The target was a chorismate mutase from an Alphaproteobacteria bacterium, an enzyme that converts chorismate to prephenate. Its sequence, possibly a single domain, was: MKKTLKPYRAEIDRLDDQILKLLGQRFGVVRKVAKIKIKHDIPAFLGDRVAQVRERAAAQGPKYGIDPEFLRTLYTLIIYQSCATEDLIKYEAKLKKKA

The site was largely helical, and the starting binder was an antibody Fv: VH: QVQLQESGPGLVKPSQTLSLTCTVSGGSISGLLYAWSWIRQPPGKGLEWIGVIFLNGRTSYSPSLKSRVSISWDTSKNQFSLKLSSVTPADTAVYYCARSDDPLFPSRFAYWGQGTMVTVSS VL: QSALTQPPSVSGTPGQSVTISCAGANNFEIDDESLSWYQQLPGTAPKLMIYKASERASGIPDRFSGSKSGNTASLTISGLQAEDEADYYCASQKSFRRSVFGTGTKLTVL

Structure prediction before any mutation:
């Protein structure tokens, strides 16, 4: 491995740490939203909002020099995990109410 | 153009496992961008969603069938399969496979197989 | 109680317009993005006609249109033709991974 790549790999590692931190914060908000949805009897899956979030992310692609289709795929995975997290929280809340 | 084709036995005895395969041509089953579903229709009755496989092998099943159903895929053969255990005559239906082009909206069934009739009878 | 209820049958004469409804149950909210309509001709597989509540699938004539008002979606077929005689289904999803079909409507062309 050439020494000339080392500082750039370090910069990528720092950026990746920031990405992971922000994803963790985002999932923290998702968990709070799930509890609010339970309290107010709001469905976990809101298709119009799901589509809006993904399309907003894709539309930002040109601004940051990122392919809109890549962003659409990335947000499909993020949103999938968010919806799965909300479903789990709602399911666990139902079990506690039965108990 | 993607095409789906169901295959399997047309007659299955009660208490056995119904096993069907959907062969996909004109496109790859591999990937994160599609959802792959099984749907059935008893004679003279409406469509009933059975389940989906998507996103690296994640599955979801109809609650009424969940205890008896599994869906799997074989990417090397470009196929996905349905198994329904402990069948009764109530499981007699035409069985369809389908592809949805958006894994977050799997109810958007863009491509369908022709369907295959499965009769459950002694 | 069915999550998506359709009238069992609808009829019309050639050249007329007919509307097929799809009503969500009180505990099932229909959203535009998840709503689709299928035509099933006798002896054939269903065919996607409308998705996102109002967008026509590729190759579908513009005499087929979809709309939604409140928790009721509608498929409208204008300029009714004999070949439109079929069963029609709406579909939606209860979650990002659980699909549901409507009860189905038989359209008869008199």
């Amino acid at each position: 491995m050439k020494k000339t790549l080392k500082p750039y790999r370090a910069e990528i590692d720092r950026l990746d740490d920031q990405i992971l931190k922000l994803l963790g914060q985002r999932f923290g908000v998702v968990r709070k939203v799930a509890k609010i949805k339970i309290k107010h009897d709001i469905p976990a899956f809101l298709g119009d909002r799901v589509a809006q979030v993904r399309e907003r992310a894709a539309a930002q692609g040109p601004k940051y020099g990122i392919d809109p289709e890549f962003l659409r795929t990335l947000y499909t995975l993020i949103i999938y995990q968010s919806c799965a997290t909300e479903d789990l929280i709602k399911y666990e809340a139902k079990l506690k109410k039965k108990a | 153009q993607v095409q789906l084709q169901e295959s399997g036995p047309g007659l299955v005895k009660p208490s056995q496992t119904l096993s069907l395969t959907c062969t996909v041509s004109g496109g790859s089953i591999s990937g994160l961008l599609y959802a792959w579903s099984w749907i059935r229709q008893p004679p003279g009755k409406g469509l009933e969603w059975i389940g989906v496989i998507f996103l690296n092998g994640r599955t979801s099943y109809s609650p009424s069938l969940k205890s008896r159903v599994s869906i799997s895929w074989d990417t090397s053969k470009n196929q996905f399969s349905l198994k329904l255990s402990s069948v009764t005559p109530a499981d007699t239906a035409v069985y369809y496979c389908a592809r949805s082009d958006d894994p977050l909206f799997p109810s958007r069934f863009a491509y369908w197989g022709q369907g295959t009739m499965v009769t459950v009878s002694s | 109680q069915s999550a998506l209820t359709q009238p069992p049958s609808v009829s019309g004469t050639p050249g007329q317009s007919v509307t097929i409804s799809c009503a969500g149950a009180n505990n099932f909210e229909i959203d535009d993005e998840s709503l689709s309509w299928y035509q099933q001709l006798p002896g054939t597989a269903p065919k996607l006609m409308i998705y996102k509540a109002s967008e026509r699938a590729s190759g579908i004539p513009d005499r087929f249109s979809g709309s939604k008002s409140g928790n009721t979606a509608s498929l409208t077929i204008s300029g009714l033709q004999a070949e439109d005689e079929a069963d029609y289904y709406c579909a939606s999803q209860k979650s990002f991974r659980r699909s549901v079909f409507g009860t189905g409507t038989k359209l008869t062309v008199l």

Residues are numbered sequentially along each chain, with binder residues marked heavy or light. On the target, the site combined a mostly nonpolar surface, including F45, V50, I79 and Y80, with the charged D48, R54 and D87. All structures and binding effects described here were computed rather than measured. Each candidate was made from, and compared with, the best design so far, termed the reference.

Heavy S30G + heavy Y34A, in CDR-H1, had a neutral predicted influence on binding. Neither position made steady contact with the target before or after losing side-chain bulk, and the starting design remained the reference.

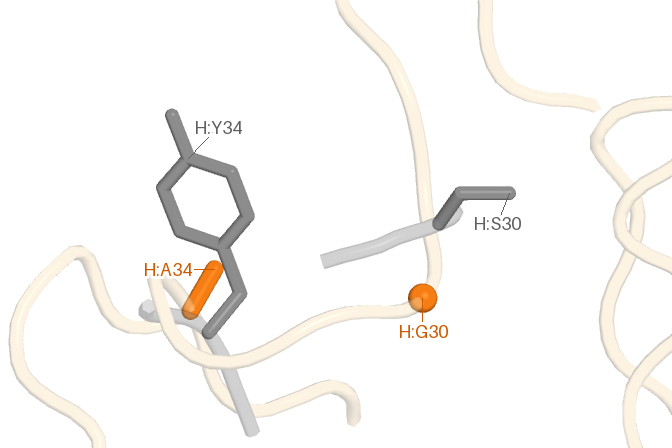
Heavy S30G + heavy Y34A, with old side chains gray and new ones orange; target residues, blue in other close-ups, are too distant to appear. In every panel, a dashed line is a polar contact in that particular model; the discussion ignores those that don't recur across predictions.

Heavy D102E + light S34T made the Fv bind worse in the prediction. The longer heavy E102 kept the salt bridge to target R54, and light T34 rested against target F45, which serine had only grazed. These contacts did not explain the decline.

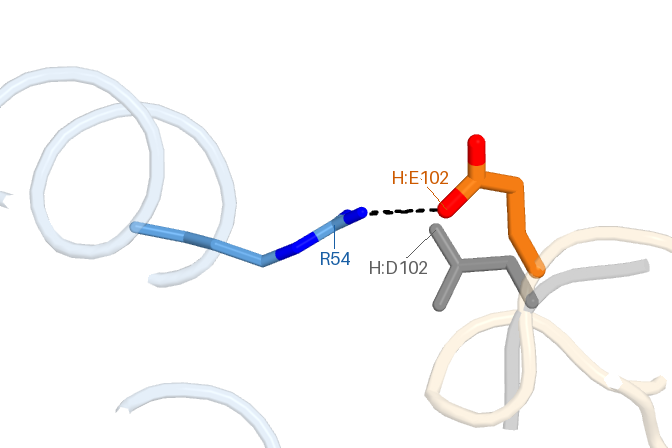
Heavy D102E beside target R54.

Heavy L55W + heavy L104R greatly reduced predicted affinity, and no reliable complex was obtained. Heavy L55 had touched target Y80, while heavy L104, in CDR-H3, had nestled among target V50, R54, T76, I79 and Y80. Arginine would bring positive charge into a largely nonpolar patch beside another arginine, although the bulky tryptophan may also have contributed.

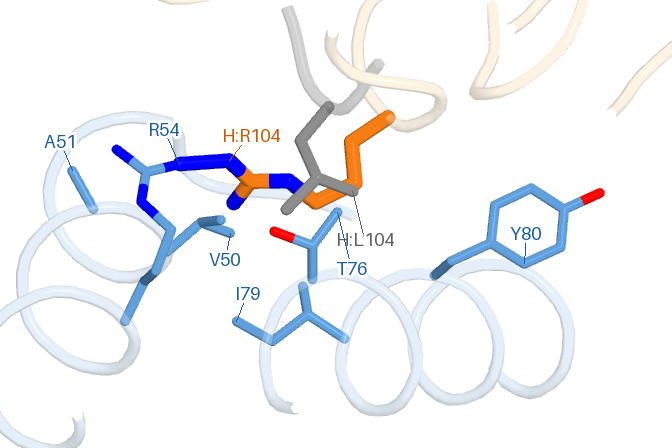
Heavy L104R among target V50, R54, T76, I79 and Y80.

Set against the reference, heavy L104S + light F96R was far inferior in modelled binding and could not be placed with confidence. Light F96, in CDR-L3, had lain against target F45, Y80, C83 and A84. Both substitutions removed hydrophobic side chains from the interface, and their effects could not be separated.

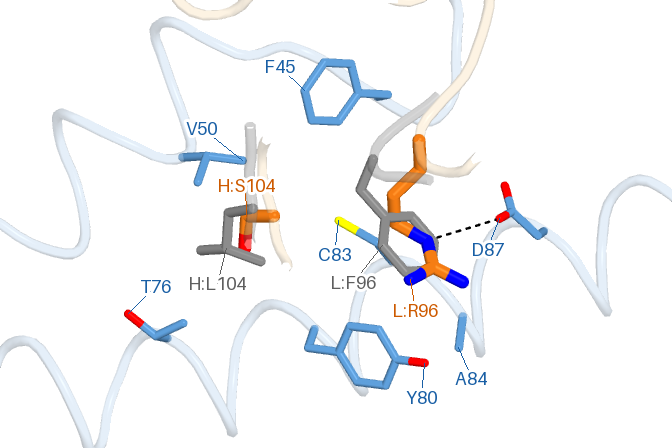
Heavy L104S + light F96R with target F45, V50, T76, Y80 and C83.

Heavy F54E + light Q93V strongly favored predicted binding, and this candidate became the reference. Heavy E54, in CDR-H2, still packed against target Y80 and added a hydrogen bond to it. Light V93 kept the contact with target F45, offering that ring a wholly nonpolar partner. Nearby, heavy R58 moved its hydrogen bond from target Y80 to Q81, while heavy P103 and light R97 settled against target Y80, the arginine giving up its salt bridge to target D87. Either substitution, or the rearrangement as a whole, could have produced the gain.

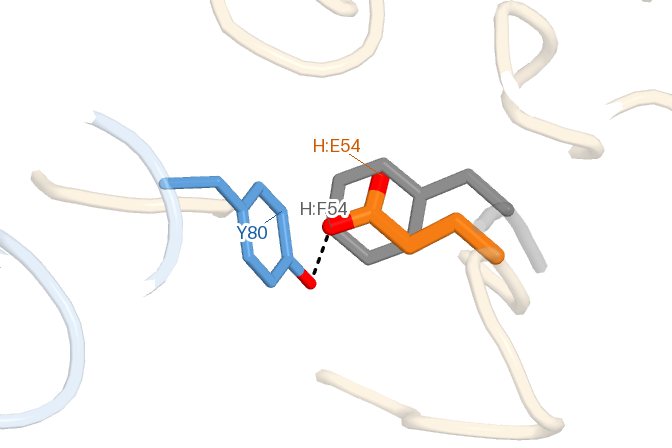
Heavy F54E beside target Y80.

With heavy E54D + light S95R, the Fv was expected to bind about as well, and the reference stood. The shorter aspartate preserved the hydrogen bond and packing with target Y80, and light position 95 only brushed target F45 in either form.

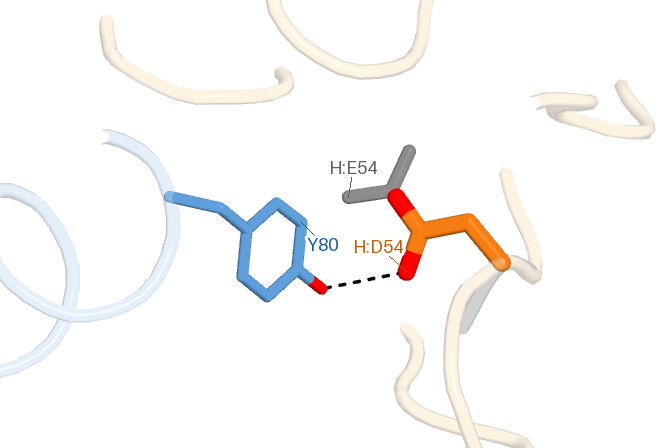
Heavy E54D beside target Y80.

Light D31E + light E33A, in CDR-L1, was neutral for computed affinity and was not retained. Light E31 reached further along target L46, G47 and D48, hydrogen bonding to the backbone, but remained near the like charge of D48. Light A33 lost its packing against target A51 while keeping a backbone hydrogen bond to target D48.

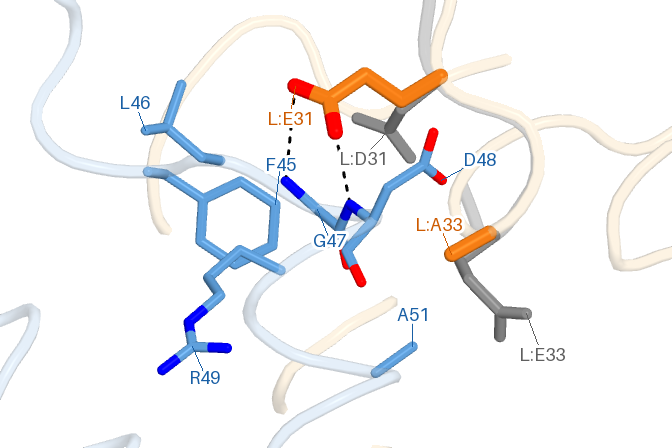
Light D31E + light E33A with target L46, G47, D48 and A51.

Heavy L104K + light D31E fell far below the reference in predicted binding and gave no dependable pose. Since light D31E had just been tolerated, the likelier cause was the charged lysine, replacing a leucine that had contacted target V50, T76, I79 and Y80.

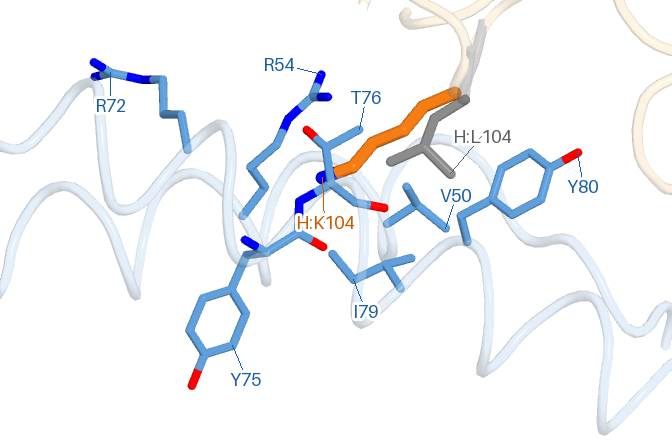
Heavy L104K, laid onto the earlier design's pose, with target V50, R54, T76, I79 and Y80.

Light E33D + light F96N strongly disfavored modelled binding, leaving the arrangement of the complex uncertain. Light E33 had met target D48 and A51 but had already proved replaceable by alanine. Suspicion therefore fell on the small, polar asparagine, which could hardly cover the surface from target F45 to D87 as the phenyl ring had.

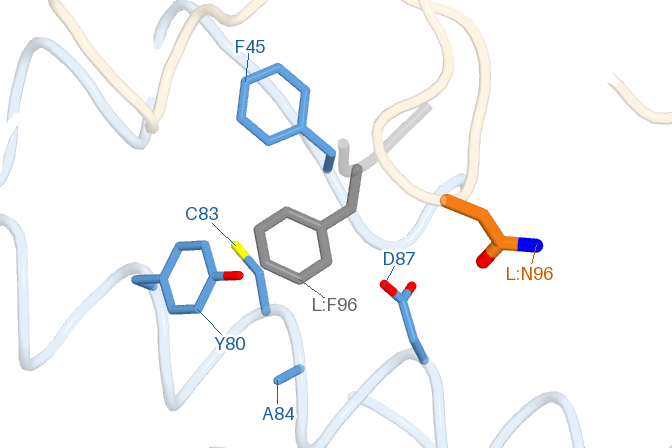
Light F96N with target F45, Y80, C83, A84 and D87.

Heavy L55Y + light F96L was predicted to make the Fv bind far worse. Light L96 still touched target F45, Y80 and C83 but no longer reached A84 or D87, and heavy Y55 lay against target L77 instead of Y80. Backbone hydrogen bonds from light D32 and light E33 to target D48 also disappeared. Hydrophobicity alone may not have sufficed at light position 96, though the tyrosine could have shared the blame.

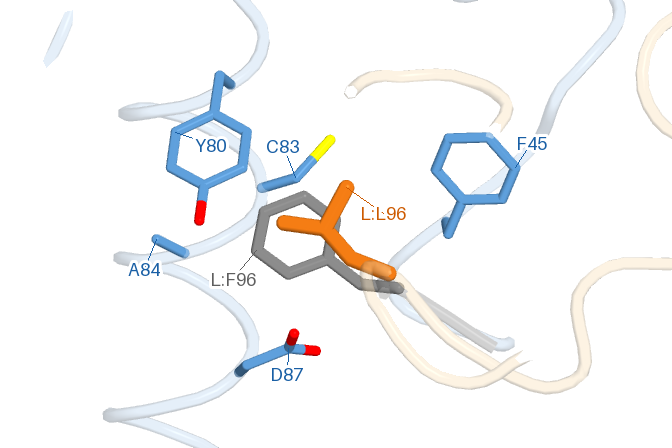
Light F96L with target F45, Y80, C83, A84 and D87.

Heavy D102S + heavy L104Q sharply lowered computed affinity, and no trustworthy pose emerged. Serine could not form the salt bridge to target R54, and glutamine put a polar amide where leucine had met nonpolar side chains. Both losses plausibly mattered.

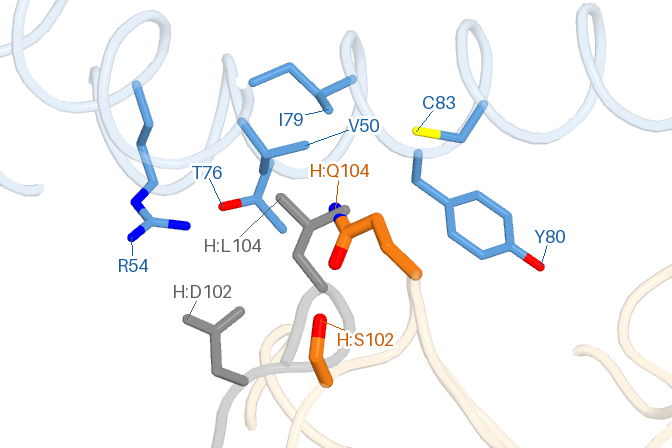
Heavy D102S + heavy L104Q with target V50, R54, T76, I79 and Y80.

Compared with the reference, heavy E54D + heavy L104E showed much poorer predicted binding, with no well-defined complex. Heavy E54D had earlier preserved its contacts with target Y80, which pointed to the cost of burying glutamate at heavy position 104, even with target R54 nearby.

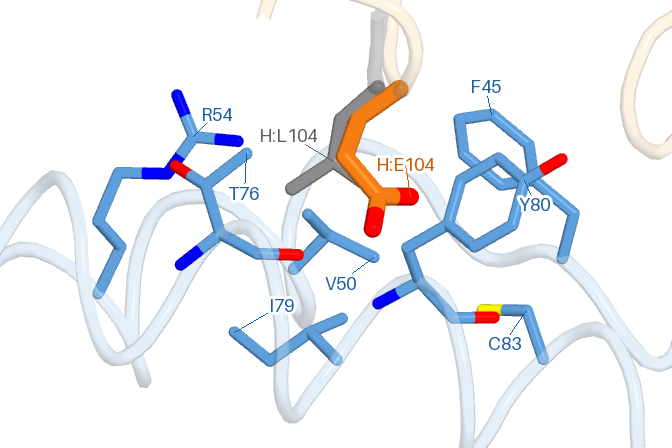
Heavy L104E among target V50, R54, T76, I79 and Y80.

Heavy L33P + light S34G disfavored binding in the model. Proline in CDR-H1 kept the contact with target T73 but lost T76, and glycine gave up a glancing contact with target F45. Light E33 gained a salt bridge to target R54, but it and light D32 lost their backbone hydrogen bonds to target D48. Both new residues alter backbone flexibility, so loop shape may have been involved.

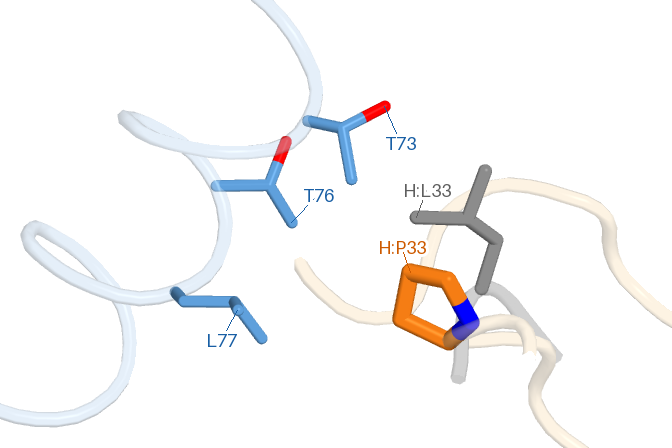
Heavy L33P with target T73, T76 and L77.

Light D32S + light F96Y caused a large fall in predicted affinity. The tyrosine hydrogen bonded to the backbone of target Y80 but no longer packed against target F45 or Y80, suggesting that accommodating the hydroxyl displaced the ring. Light S32 and light E33 also lacked the earlier backbone hydrogen bonds to target D48, so either substitution could have been responsible.

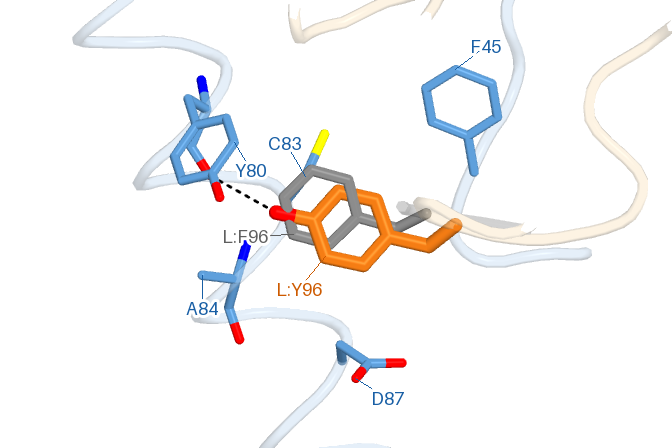
Light F96Y with target F45, Y80, C83, A84 and D87.

Heavy L104Q + light V93M was far inferior to the reference in computed binding and could not be positioned reliably. Methionine may have crowded target F45, where valine had fitted, but the result matched every other candidate with a polar residue at heavy position 104.

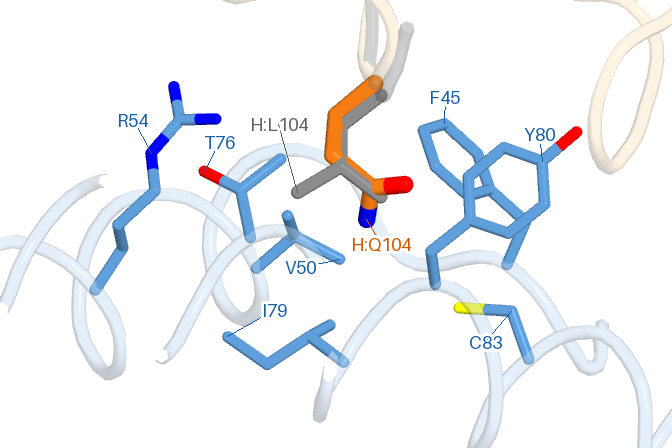
Heavy L104Q with target F45, V50, T76, I79 and Y80.

Heavy P103I + light D32T favored predicted binding and was carried forward as the reference. Isoleucine packed against target T76 and Y80 as proline had, but with a larger hydrophobic side chain. Threonine kept the backbone hydrogen bond to target D48 while removing a neighboring negative charge. Heavy L104 also gained contact with target R54, and heavy F105 with target A51. Better packing and reduced repulsion were both possible explanations.

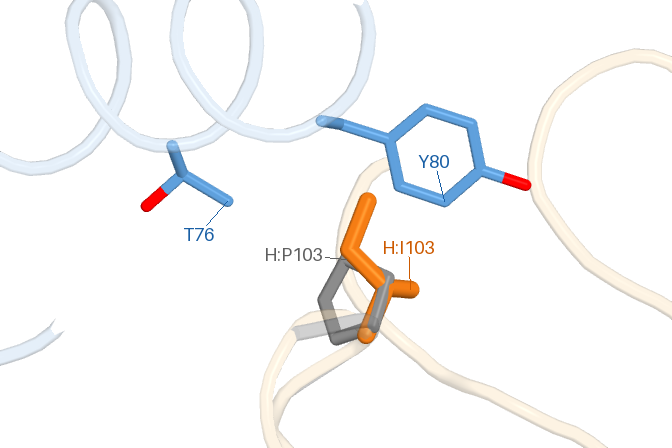
Heavy P103I with target T76 and Y80.

Heavy E54L + light T32D made no clear difference to expected binding, and the reference was kept. Leucine packed against target Y80 without a hydrogen bond, and aspartate restored the like charge near target D48. Unless the effects cancelled, neither that hydrogen bond nor the relief of repulsion was decisive.

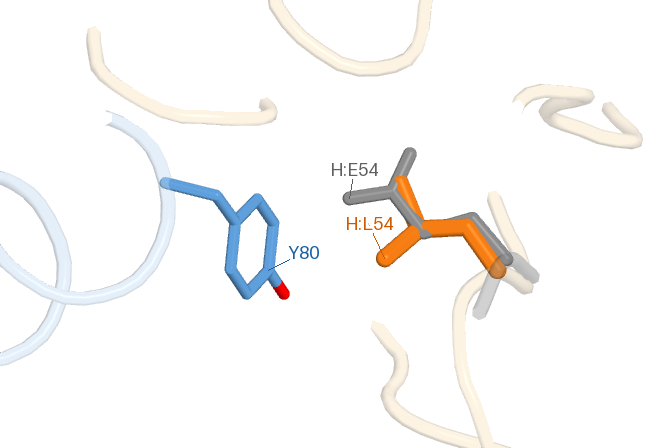
Heavy E54L beside target Y80.

Heavy D102E + light T32D reduced predicted affinity. The salt bridge to target R54 and the backbone hydrogen bond to target D48 survived, but heavy L33 lost contact with target T76, heavy L104 with target R54, and light D31 its hydrogen bond to target G47. Both candidates carrying heavy D102E had declined, suggesting that the longer acid fitted less well, although it was never tested alone.

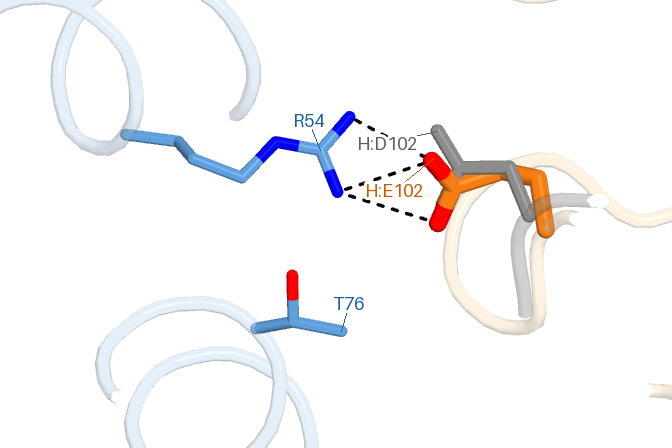
Heavy D102E with target R54 and T76.

The best design overall carried heavy F54E + heavy P103I + light D32T + light Q93V and was predicted to bind far better than the start, with a confidently modelled interface. Its sequence was: VH: QVQLQESGPGLVKPSQTLSLTCTVSGGSISGLLYAWSWIRQPPGKGLEWIGVIELNGRTSYSPSLKSRVSISWDTSKNQFSLKLSSVTPADTAVYYCARSDDILFPSRFAYWGQGTMVTVSS VL: QSALTQPPSVSGTPGQSVTISCAGANNFEIDTESLSWYQQLPGTAPKLMIYKASERASGIPDRFSGSKSGNTASLTISGLQAEDEADYYCASVKSFRRSVFGTGTKLTVL

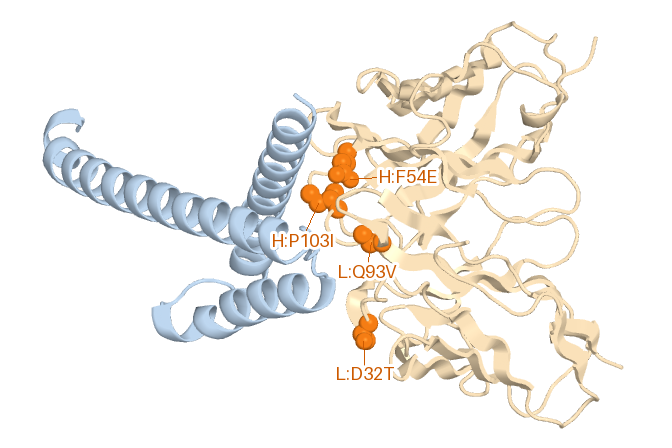
The final complex, with the target pale blue, the binder pale orange and side chains that differ from the start as orange spheres.

Taken together, the predictions favored a hydrophobic core of leucine at heavy position 104, against target V50, T76, I79 and Y80, and phenylalanine at light position 96, spanning target F45, Y80, C83 and A84. Heavy F105, never varied, covered target F45 and V50 alongside them. Heavy I103 and light V93 added branched nonpolar packing, though each arrived with a partner substitution. Around this core, the predictions favored aspartate at heavy position 102 opposite target R54, and a CDR-L1 that kept its backbone hydrogen bonds to target D48. Heavy position 54 accepted glutamate, aspartate or leucine against target Y80, and light position 32 accepted threonine or aspartate.

The substitutions to avoid, judging from paired changes, were polar or charged residues at heavy position 104 and replacements of light F96, even by leucine or tyrosine. Lengthening heavy D102, or combining proline at heavy position 33 with glycine at light position 34, accompanied smaller predicted losses.